Antibody swaps against an actinomycete DUF4287 protein

The target is a DUF4287 domain-containing protein from Actinomycetes, and the sequence here may be just one domain of it. The binder is an antibody Fv.

Target sequence: MSQFRSVQTQQTHESLIDRLPKVTGHDLAHWLQRVEEGPGLLRFAERVNWLRDEHNLPHNYAAALVHEADLRRRAIKV

Starting design: VH: QVQLVESGGGVVQPGGSLRLSCAASGFTSSSYFMHWVRQVPGKGLEWVAIILIKSGRKYYADSVQGRFTISRDNSKKTLFLRMNSLRAEDTAVYYCAKGIGPRAYFAYWGQGTLVTVSS VL: DIQMTQSPSTLSASVGDRVTITCRASQGIRNYLAWYQQKPGKAPKLLIYKASSLQSGVPSRFSGSGSGTEFTLTITSLQPEDFATYYCQQNSDKFTFGQGTKVEIK

Predicted complex (target, then binder):
């Protein structure tokens, strides 16, 4: 059953965001502020690298955080 | 008291090379990102390069990518810009600049150093 | 690349006038916008950051507004020291400047 394998091998975006406070010791609002205060590099990989290098986030959490910030940016527009 | 002082400008022929320096004082060494910004005399401003303080990652404007290299010394008090394969359109006053924090709201500028590329 | 377009390119005004300068971004930059003043032979001076926040030491006659793609710098009562060139600059994706607006005496 490919559905079971897909569920087992994928962490949903929401699951990573929900675990972020426990893994990092800081809530989502804290991290979104850190993204806002970053150096103005919009490319996804550059923003992920900023969070990993400057704030020592694991890659999957840094990627989830940048994606969440992008989702909220699009929602504010509408 | 924050100070930025550029040096190393001068006259150079097309295809030549030059190295600019920026001495920075009055900053905490680990808190800020350093940039080069240039201005053609009597014209507008163009961002050139940034170096990230902790990681040392470097990013460039498309107009200089592959020709210019931003760097800093181990004391983190001197910023450099090595310029290779210089062109007439690189003629400008070169400023080093930094923001109050990581985002580039340039609150601090040097006085600039003139680079003239002409035959 | 995010292009920044200022208008007008040149503006003639008298002391005491209300002056408005517009800056437009080629795509949305939220509030990641700065305004600078530059006088001949000098480095730029930061006036406004985050589109509307006044930098320390800048007179309150300067104000910024806007978000997304359209931004405005306003000087509510122009003073003799305000004759200068003004630049907007985005920092949403790298860092690009507008072409400048020269404010000159009428």
């Amino acid at each position: 059953m490919s559905q079971f394998r897909s569920v087992q091998t994928q962490q949903t975006h929401e699951s990573l965001i929900d675990r972020l406070p426990k893994v990092t010791g800081h809530d989502l609002a804290h991290w979104l502020q850190r993204v806002e205060e970053g150096p103005g590099l919009l490319r996804f990989a550059e923003r992920v690298n900023w969070l990993r290098d400057e704030h020592n986030l694991p890659h999957n959490y840094a990627a989830a955080l940048v994606h969440e910030a992008d989702l909220r940016r699009r929602a504010i527009k509408v | 008291q924050v100070q930025l002082v550029e040096s190393g400008g001068g006259v150079v022929q097309p295809g030549g090379s030059l190295r600019l320096s920026c001495a920075a004082s009055g900053f905490t060494s680990s808190s800020y990102f350093m940039h080069w910004v240039r201005q053609v005399p009597g014209k507008g401003l163009e961002w050139v390069a940034i170096i990230l303080i902790k990681s040392g990652r470097k990013y460039y404007a498309d107009s200089v990518q592959g020709r210019f290299t931003i760097s800093r010394d181990n004391s983190k008090k001197t910023l450099f810009l090595r310029m290779n394969s210089l062109r007439a359109e690189d003629t400008a006053v070169y400023y080093c600049a930094k923001g109050i924090g990581p985002r580039a709201y340039f609150a601090y500028w040097g006085q600039g150093t003139l680079v003239t590329v002409s035959s | 690349d995010i292009q920044m377009t200022q208008s007008p390119s040149t503006l003639s005004a008298s002391v005491g006038d209300r002056v408005t300068i517009t800056c437009r971004a080629s795509q949305g930059i939220r509030n990641y916008l700065a305004w600078y003043q530059q006088k001949p032979g000098k480095a730029p001076k930061l006036l406004i950051y985050k589109a509307s926040s006044l930098q320390s030491g800048v007179p309150s006659r300067f104000s910024g507004s806007g978000s997304g793609t359209e931004f405005t710098l306003t000087i509510t009562s122009l003073q003799p020291e305000d004759f200068a060139t003004y630049y907007c600059q985005q920092n949403s994706d790298k860092f690009t400047f507008g072409q400048g607006t020269k404010v000159e005496i009428k």

The site centres on a loop running from Gly38 to Arg43. Around it lie helical residues, including Glu36, Glu37, Glu46, Asn49, Trp50, Asp53, Glu54 and Arg73.

Binder residues carry H: for the heavy chain or L: for the light chain and are numbered sequentially along each chain. Target residues have no prefix. Every structure here is computed, and every binding verdict is a prediction drawn from a modelled interface, not a measurement. Each mutant is built on the running best, initially the starting design, and compared with it.

Which better describes the L:K94T/L:F95L mutant: a stronger binder than the running best, or a weaker one?

Prediction: A weaker one. In the starting design's CDR-L3, L:Lys94 makes a backbone-to-backbone hydrogen bond with Gly40, and the L:Phe95 ring rests against Pro39 and Gly40. The mutant cannot be placed reliably, so its contacts are unknown. Leucine may cover this loop less well than a flat ring, but neither swap is tested alone.

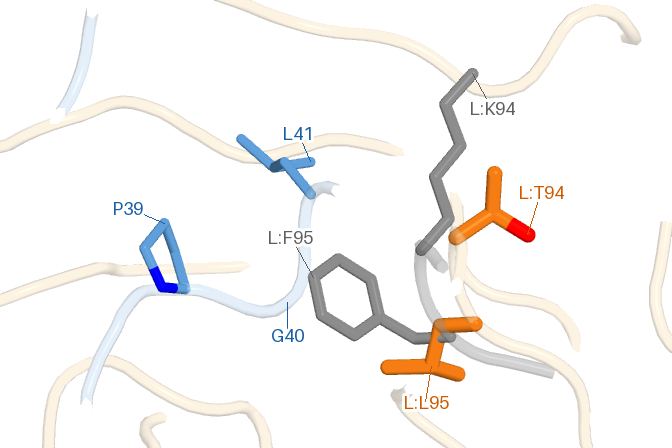
L:K94T/L:F95L, laid onto the earlier design's pose near Pro39, Gly40 and Leu41, with old side chains gray, new ones orange and target residues blue. The close-ups each come from a single predicted structure, whose polar contacts are dashed; the text counts only contacts that most of the models share.

Is binding preserved, improved, or reduced following H:F33Y?

Prediction: Improved. H:Phe33 in CDR-H1 simply leans on Trp50. Tyrosine keeps the ring, which now meets Pro39, and adds hydrogen bonds to Trp50 and Glu54. The H:Lys54 backbone also gains a hydrogen bond to Glu54. The added hydroxyl appears to suit a spot where polar partners border a nonpolar surface. This mutant becomes the running best.

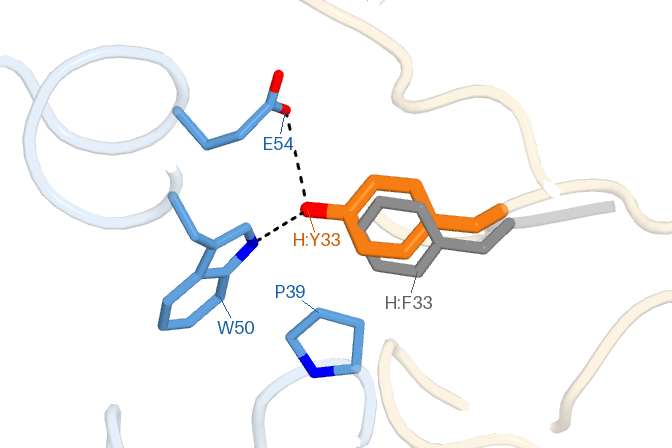
H:F33Y beside Pro39, Trp50 and Glu54.

Would replacing the running best with the H:R57H/H:R103T mutant improve our hit?

Prediction: No, a large setback. H:Arg57 in CDR-H2 lies along Asn49 and forms a salt bridge with Asp53. H:Arg103 in CDR-H3 hydrogen-bonds to the backbone of Glu36 and Gly38. Histidine and threonine lack arginine's reach and dependable positive charge, and no credible complex emerges. Either loss could be responsible.

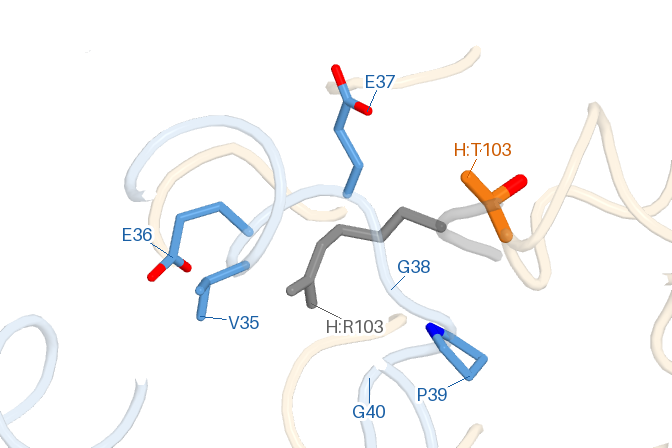
H:R103T next to the target stretch from Val35 to Gly40.

Is the H:L52Y/H:R103G/L:N91I mutant going to bind the target worse?

Prediction: Yes, far worse. Beforehand, H:Leu52 contacts Glu54, H:Arg103 grips the target backbone, and L:Asn91 only grazes Gly40. Afterwards, the model finds no dependable arrangement. Glycine removes the arginine side chain entirely, which makes it a plausible cause, though the bulkier tyrosine or the nonpolar isoleucine may contribute.

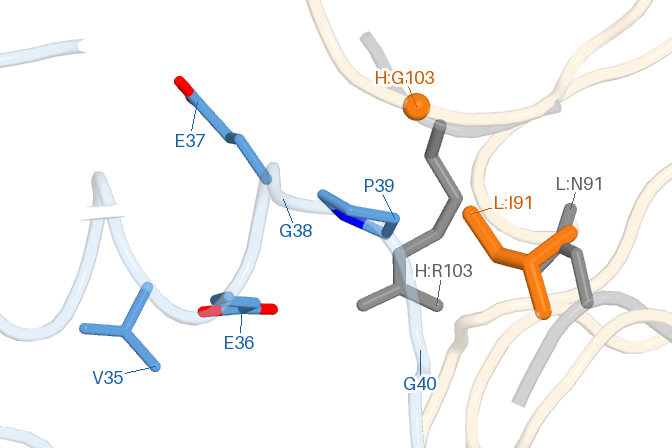
H:R103G and L:N91I around target residues Val35 to Gly40.

Is H:L52M/L:D93S favourable or unfavourable for binding?

Prediction: Unfavourable. H:Met52 touches Glu54 as the leucine does, and L:Ser93 touches Leu42 as the aspartate does. Elsewhere, L:Arg30 loses contact with Arg73. These small differences do not clearly explain the decline.

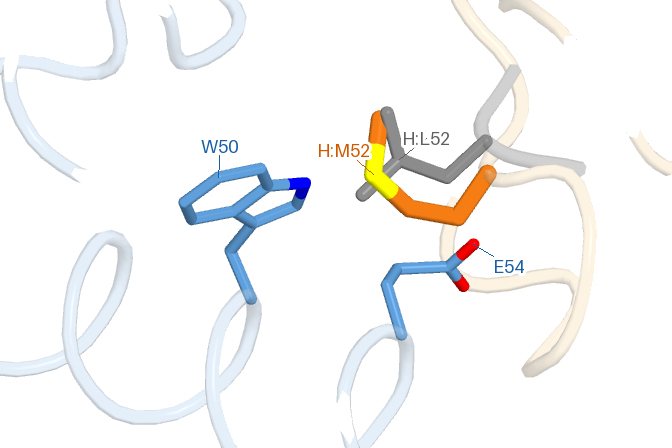
H:L52M near Trp50 and Glu54.

Is the H:Y33N/H:Y59F/L:N91D mutant a stronger binder?

Prediction: No, it is a weaker one. H:Asn33 only brushes Pro39 and loses the tyrosine's hydrogen bonds to Trp50 and Glu54, while H:Leu52 and H:Ser55 also let go of Glu54. H:Phe59 keeps the old ring's contacts with Leu41 and Glu46, and L:Asp91 gains a hydrogen bond to the Gly40 backbone. The short side chain at H:33 is the likeliest cost, although it is not isolated.

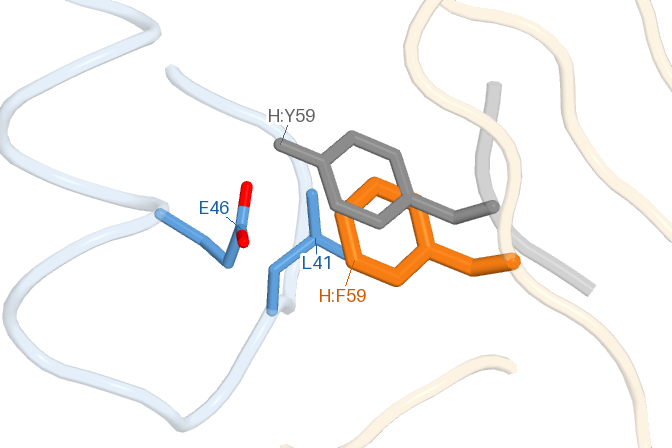
H:Y59F beside Leu41 and Glu46.

Is the L:S92D/L:D93S/L:K94Y mutant better described as stronger or weaker than the running best?

Prediction: Stronger. L:Ser92 hardly reaches the target, whereas L:Asp92 forms a salt bridge with Arg73. L:Tyr94 retains the lysine's backbone bond to Gly40, lays its ring against Leu41 and Leu42, and hydrogen-bonds to Glu46. The L:Gly28 backbone also bonds to Arg73.

In exchange, L:Ser93 eases away from Leu42, and Glu36 loses its salt bridge with L:Arg30 and its hydrogen bond with L:Tyr32. The new charge pair and aromatic cover seem to outweigh these losses. All three swaps pass into the running best.

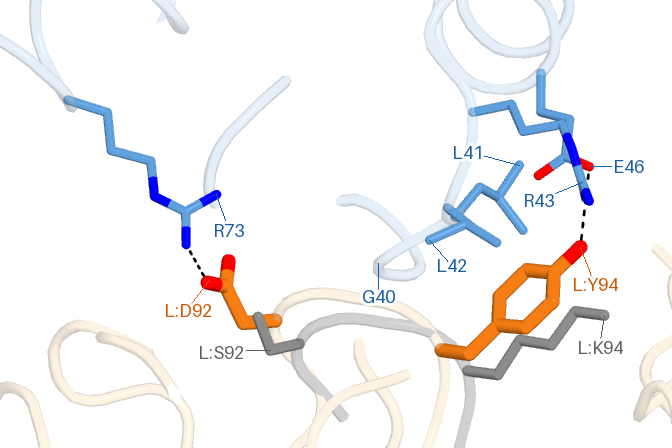
L:K94Y and L:S92D with Gly40, Leu41, Leu42, Glu46 and Arg73.

Following H:S29F/H:Y33E/L:S93D, is binding preserved, improved, or reduced?

Prediction: Greatly reduced. H:Glu33 scarcely meets Trp50, giving up the tyrosine's hold on Pro39, Trp50 and Glu54. It also puts negative charge near Glu54, probably a poor match. L:Asp93 regains Leu42, but L:Tyr94 loses it, and the bond from L:Gly28 to Arg73 disappears. Neither residue at H:29 makes lasting target contact, so any effect there is presumably indirect.

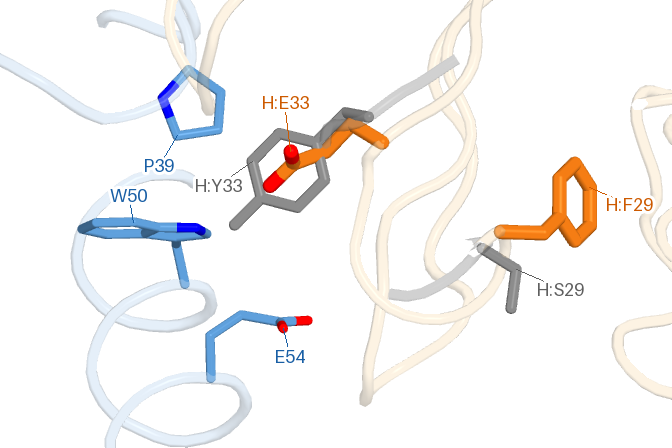
H:Y33E and H:S29F, shown with Pro39, Trp50 and Glu54.

Would moving to the L:Y32R/L:Y94T/L:F95H mutant improve our hit?

Prediction: No, a major setback. L:Arg32 turns a simple contact with Glu36 into a salt bridge. However, L:Thr94 keeps only the backbone bond to Gly40, abandoning Leu41, Leu42 and Glu46, and L:His95 fails to hold Pro39 as phenylalanine does. An added charge pair apparently cannot make up for uncovering the loop's nonpolar surface.

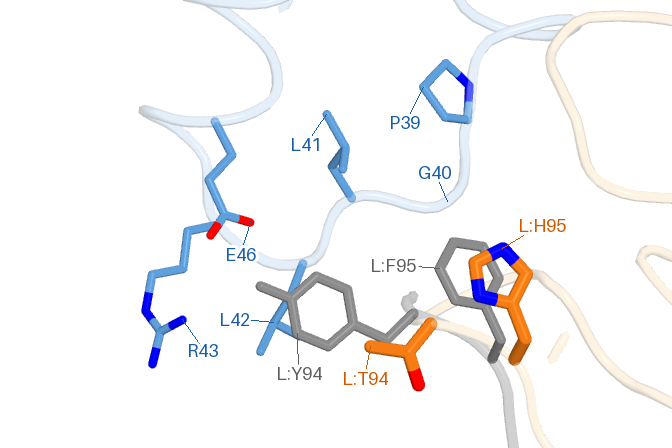
L:Y94T and L:F95H along Pro39, Gly40, Leu41, Leu42 and Glu46.

Will the H:S29F/L:D92S/L:S93D mutant bind the target worse?

Prediction: Yes, much worse. Serine at L:92 forfeits the Arg73 salt bridge, and the aspartate at L:93 contacts Leu42 instead of taking over that role. L:Gly28 loses Arg73, L:Tyr94 loses Leu42, and H:Tyr33 loses its bond to Glu54, although L:Arg30 pairs with Glu36 again. The exact position of the negative charge seems to matter. H:Phe29 again stays clear of the target, but an indirect cost cannot be excluded.

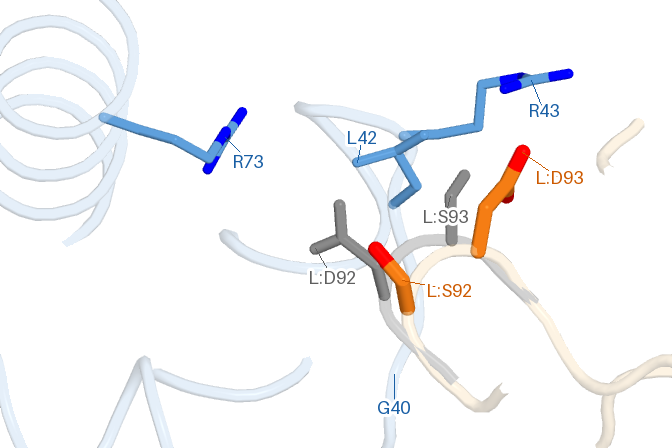
L:S93D and L:D92S near Gly40, Leu42, Arg43 and Arg73.

Is H:R57W/L:Q27S/L:D92P favourable or unfavourable for binding?

Prediction: Strongly unfavourable. The swaps remove the charges that pair H:Arg57 with Asp53 and L:Asp92 with Arg73, while L:Gln27 has only a glancing contact with Arg73 to lose. The mutant's placement is too uncertain to read. The missing salt bridges are reasonable suspects, and proline may also distort CDR-L3.

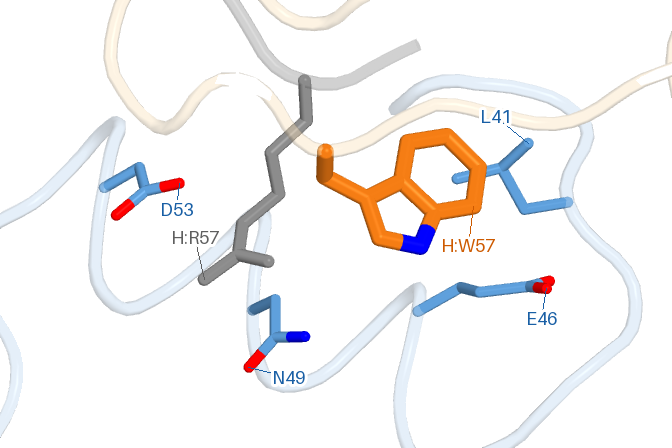
H:R57W with Leu41, Glu46, Asn49 and Asp53.

Is the H:R103L mutant a stronger binder?

Prediction: No, it is a far weaker one. H:Arg103 hydrogen-bonds to the backbone of Glu36 and Gly38, and its own backbone pairs with that of Glu37. With leucine, no trustworthy complex is found, and this time a single swap is responsible. The end of a helix exposes carbonyl oxygens that suit a positive hydrogen-bond donor. Leucine offers them nothing, which may also explain the results with threonine and glycine here.

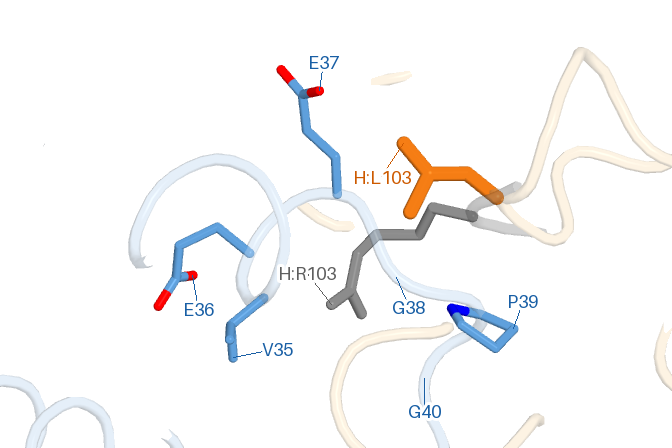
H:R103L facing Glu36, Glu37, Gly38 and their neighbours.

Which fits the H:K54D/L:D92Y mutant: stronger than the running best, or weaker?

Prediction: Much weaker. H:Lys54 lies against Glu54, so aspartate would bring like charges together. Tyrosine at L:92 cannot form the salt bridge with Arg73. The model settles on no convincing binding mode, leaving both explanations as inferences.

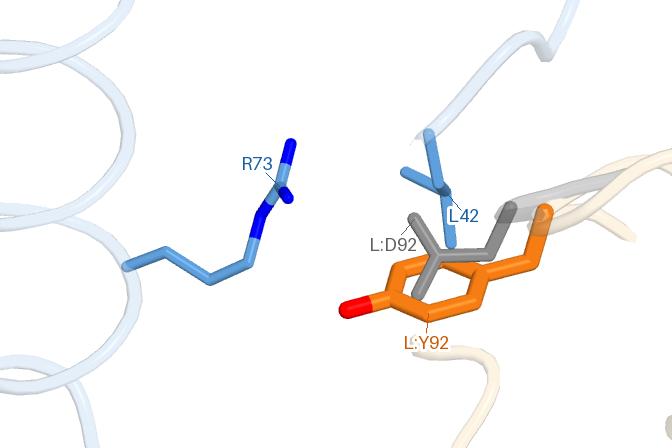
L:D92Y beside Leu42 and Arg73.

Does H:S55L/L:F95I preserve, improve, or reduce binding?

Prediction: It reduces binding sharply. H:Leu55 still touches Asp53, though it sets a greasy group beside an acid. L:Ile95 does not maintain the phenylalanine's contact with Pro39, and H:Tyr33 slips off Pro39 too. Aromatic rings stack well on proline, so leaving it exposed is a likely part of the cost.

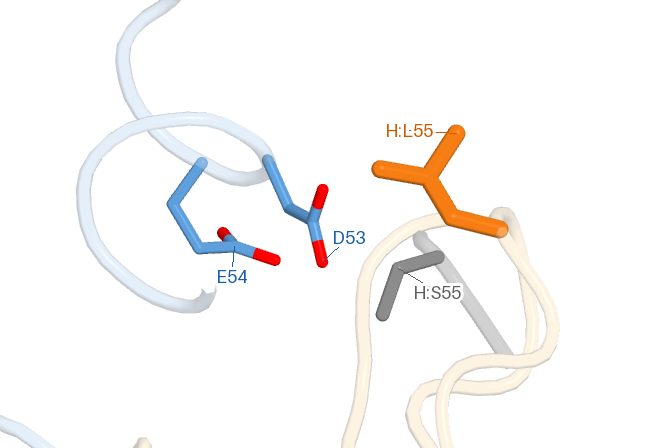
H:S55L next to Asp53 and Glu54.

Would trading the running best for the H:L52M/L:F95Y mutant improve our hit?

Prediction: Yes, an improvement. L:Tyr95 keeps a ring on Pro39 and adds a hydrogen bond to that residue's backbone. Flexible H:Met52 settles against Leu41, which the leucine only skims. Methionine also appears in an earlier mutant predicted to be weaker, so its value may depend on its surroundings, or the tyrosine may supply the gain. Both swaps join the running best.

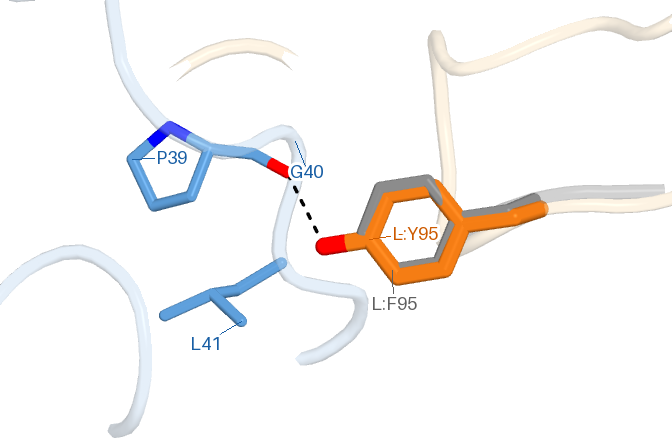
L:F95Y with Pro39, Gly40 and Leu41.

Is the H:I50R/H:G99P mutant going to bind worse?

Prediction: Yes, worse. H:Ile50 is only just in reach of Pro39, whereas H:Arg50 presses against it and hydrogen-bonds to its backbone. H:Met52 and H:Ser31 gain contacts as well. Yet H:Tyr33 loses Pro39, and H:Lys54 loses Glu54, suggesting that the arginine displaces useful interactions. Position H:99 makes no sustained target contact with either residue, though proline could reshape CDR-H3.

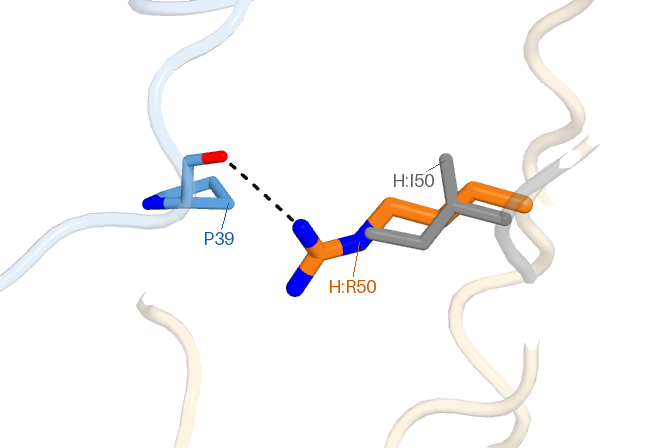
H:I50R beside Pro39.

The best design overall is therefore H:F33Y/H:L52M/L:S92D/L:D93S/L:K94Y/L:F95Y. It is predicted to bind far better than the starting design, with moderate confidence in the modelled interface.

Final design: VH: QVQLVESGGGVVQPGGSLRLSCAASGFTSSSYYMHWVRQVPGKGLEWVAIIMIKSGRKYYADSVQGRFTISRDNSKKTLFLRMNSLRAEDTAVYYCAKGIGPRAYFAYWGQGTLVTVSS VL: DIQMTQSPSTLSASVGDRVTITCRASQGIRNYLAWYQQKPGKAPKLLIYKASSLQSGVPSRFSGSGSGTEFTLTITSLQPEDFATYYCQQNDSYYTFGQGTKVEIK

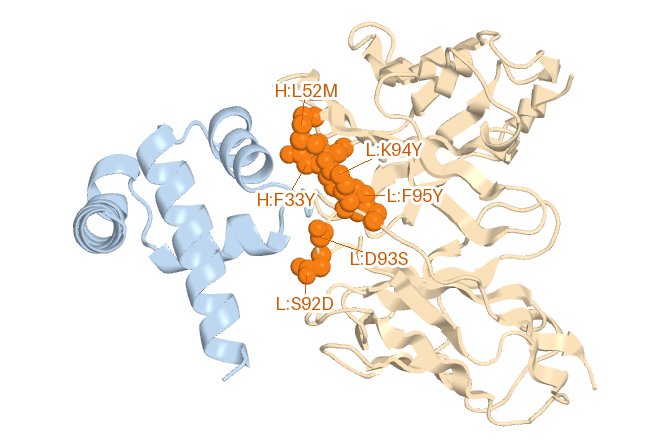
The whole final complex, with the target pale blue, the binder pale orange and side chains that differ from the start as orange spheres.

The predictions favour tyrosines around the target's central loop, where a ring can cover nonpolar surface while its hydroxyl finds a partner. H:Tyr33 covers Pro39 and bonds to Trp50 and Glu54. L:Tyr94 covers Leu41 and Leu42 and bonds to Glu46, and L:Tyr95 both covers and bonds to Pro39. H:Tyr59 and H:Met52 add contact with Leu41.

Around this core, they favour arginine at H:103 for the backbone from Glu36 to Gly38, positive side chains at H:57 and H:54 for Asp53 and Glu54, and aspartate at L:92 for Arg73, with serine beside it at L:93. Only H:Tyr33 and H:Arg103 are backed by single swaps, so the other preferences are less certain.

They count against removing H:Arg103, replacing the rings at H:33, L:94 or L:95 with smaller side chains, placing acids near Glu54, and adding a salt bridge or hydrogen bond at the expense of existing cover on the loop.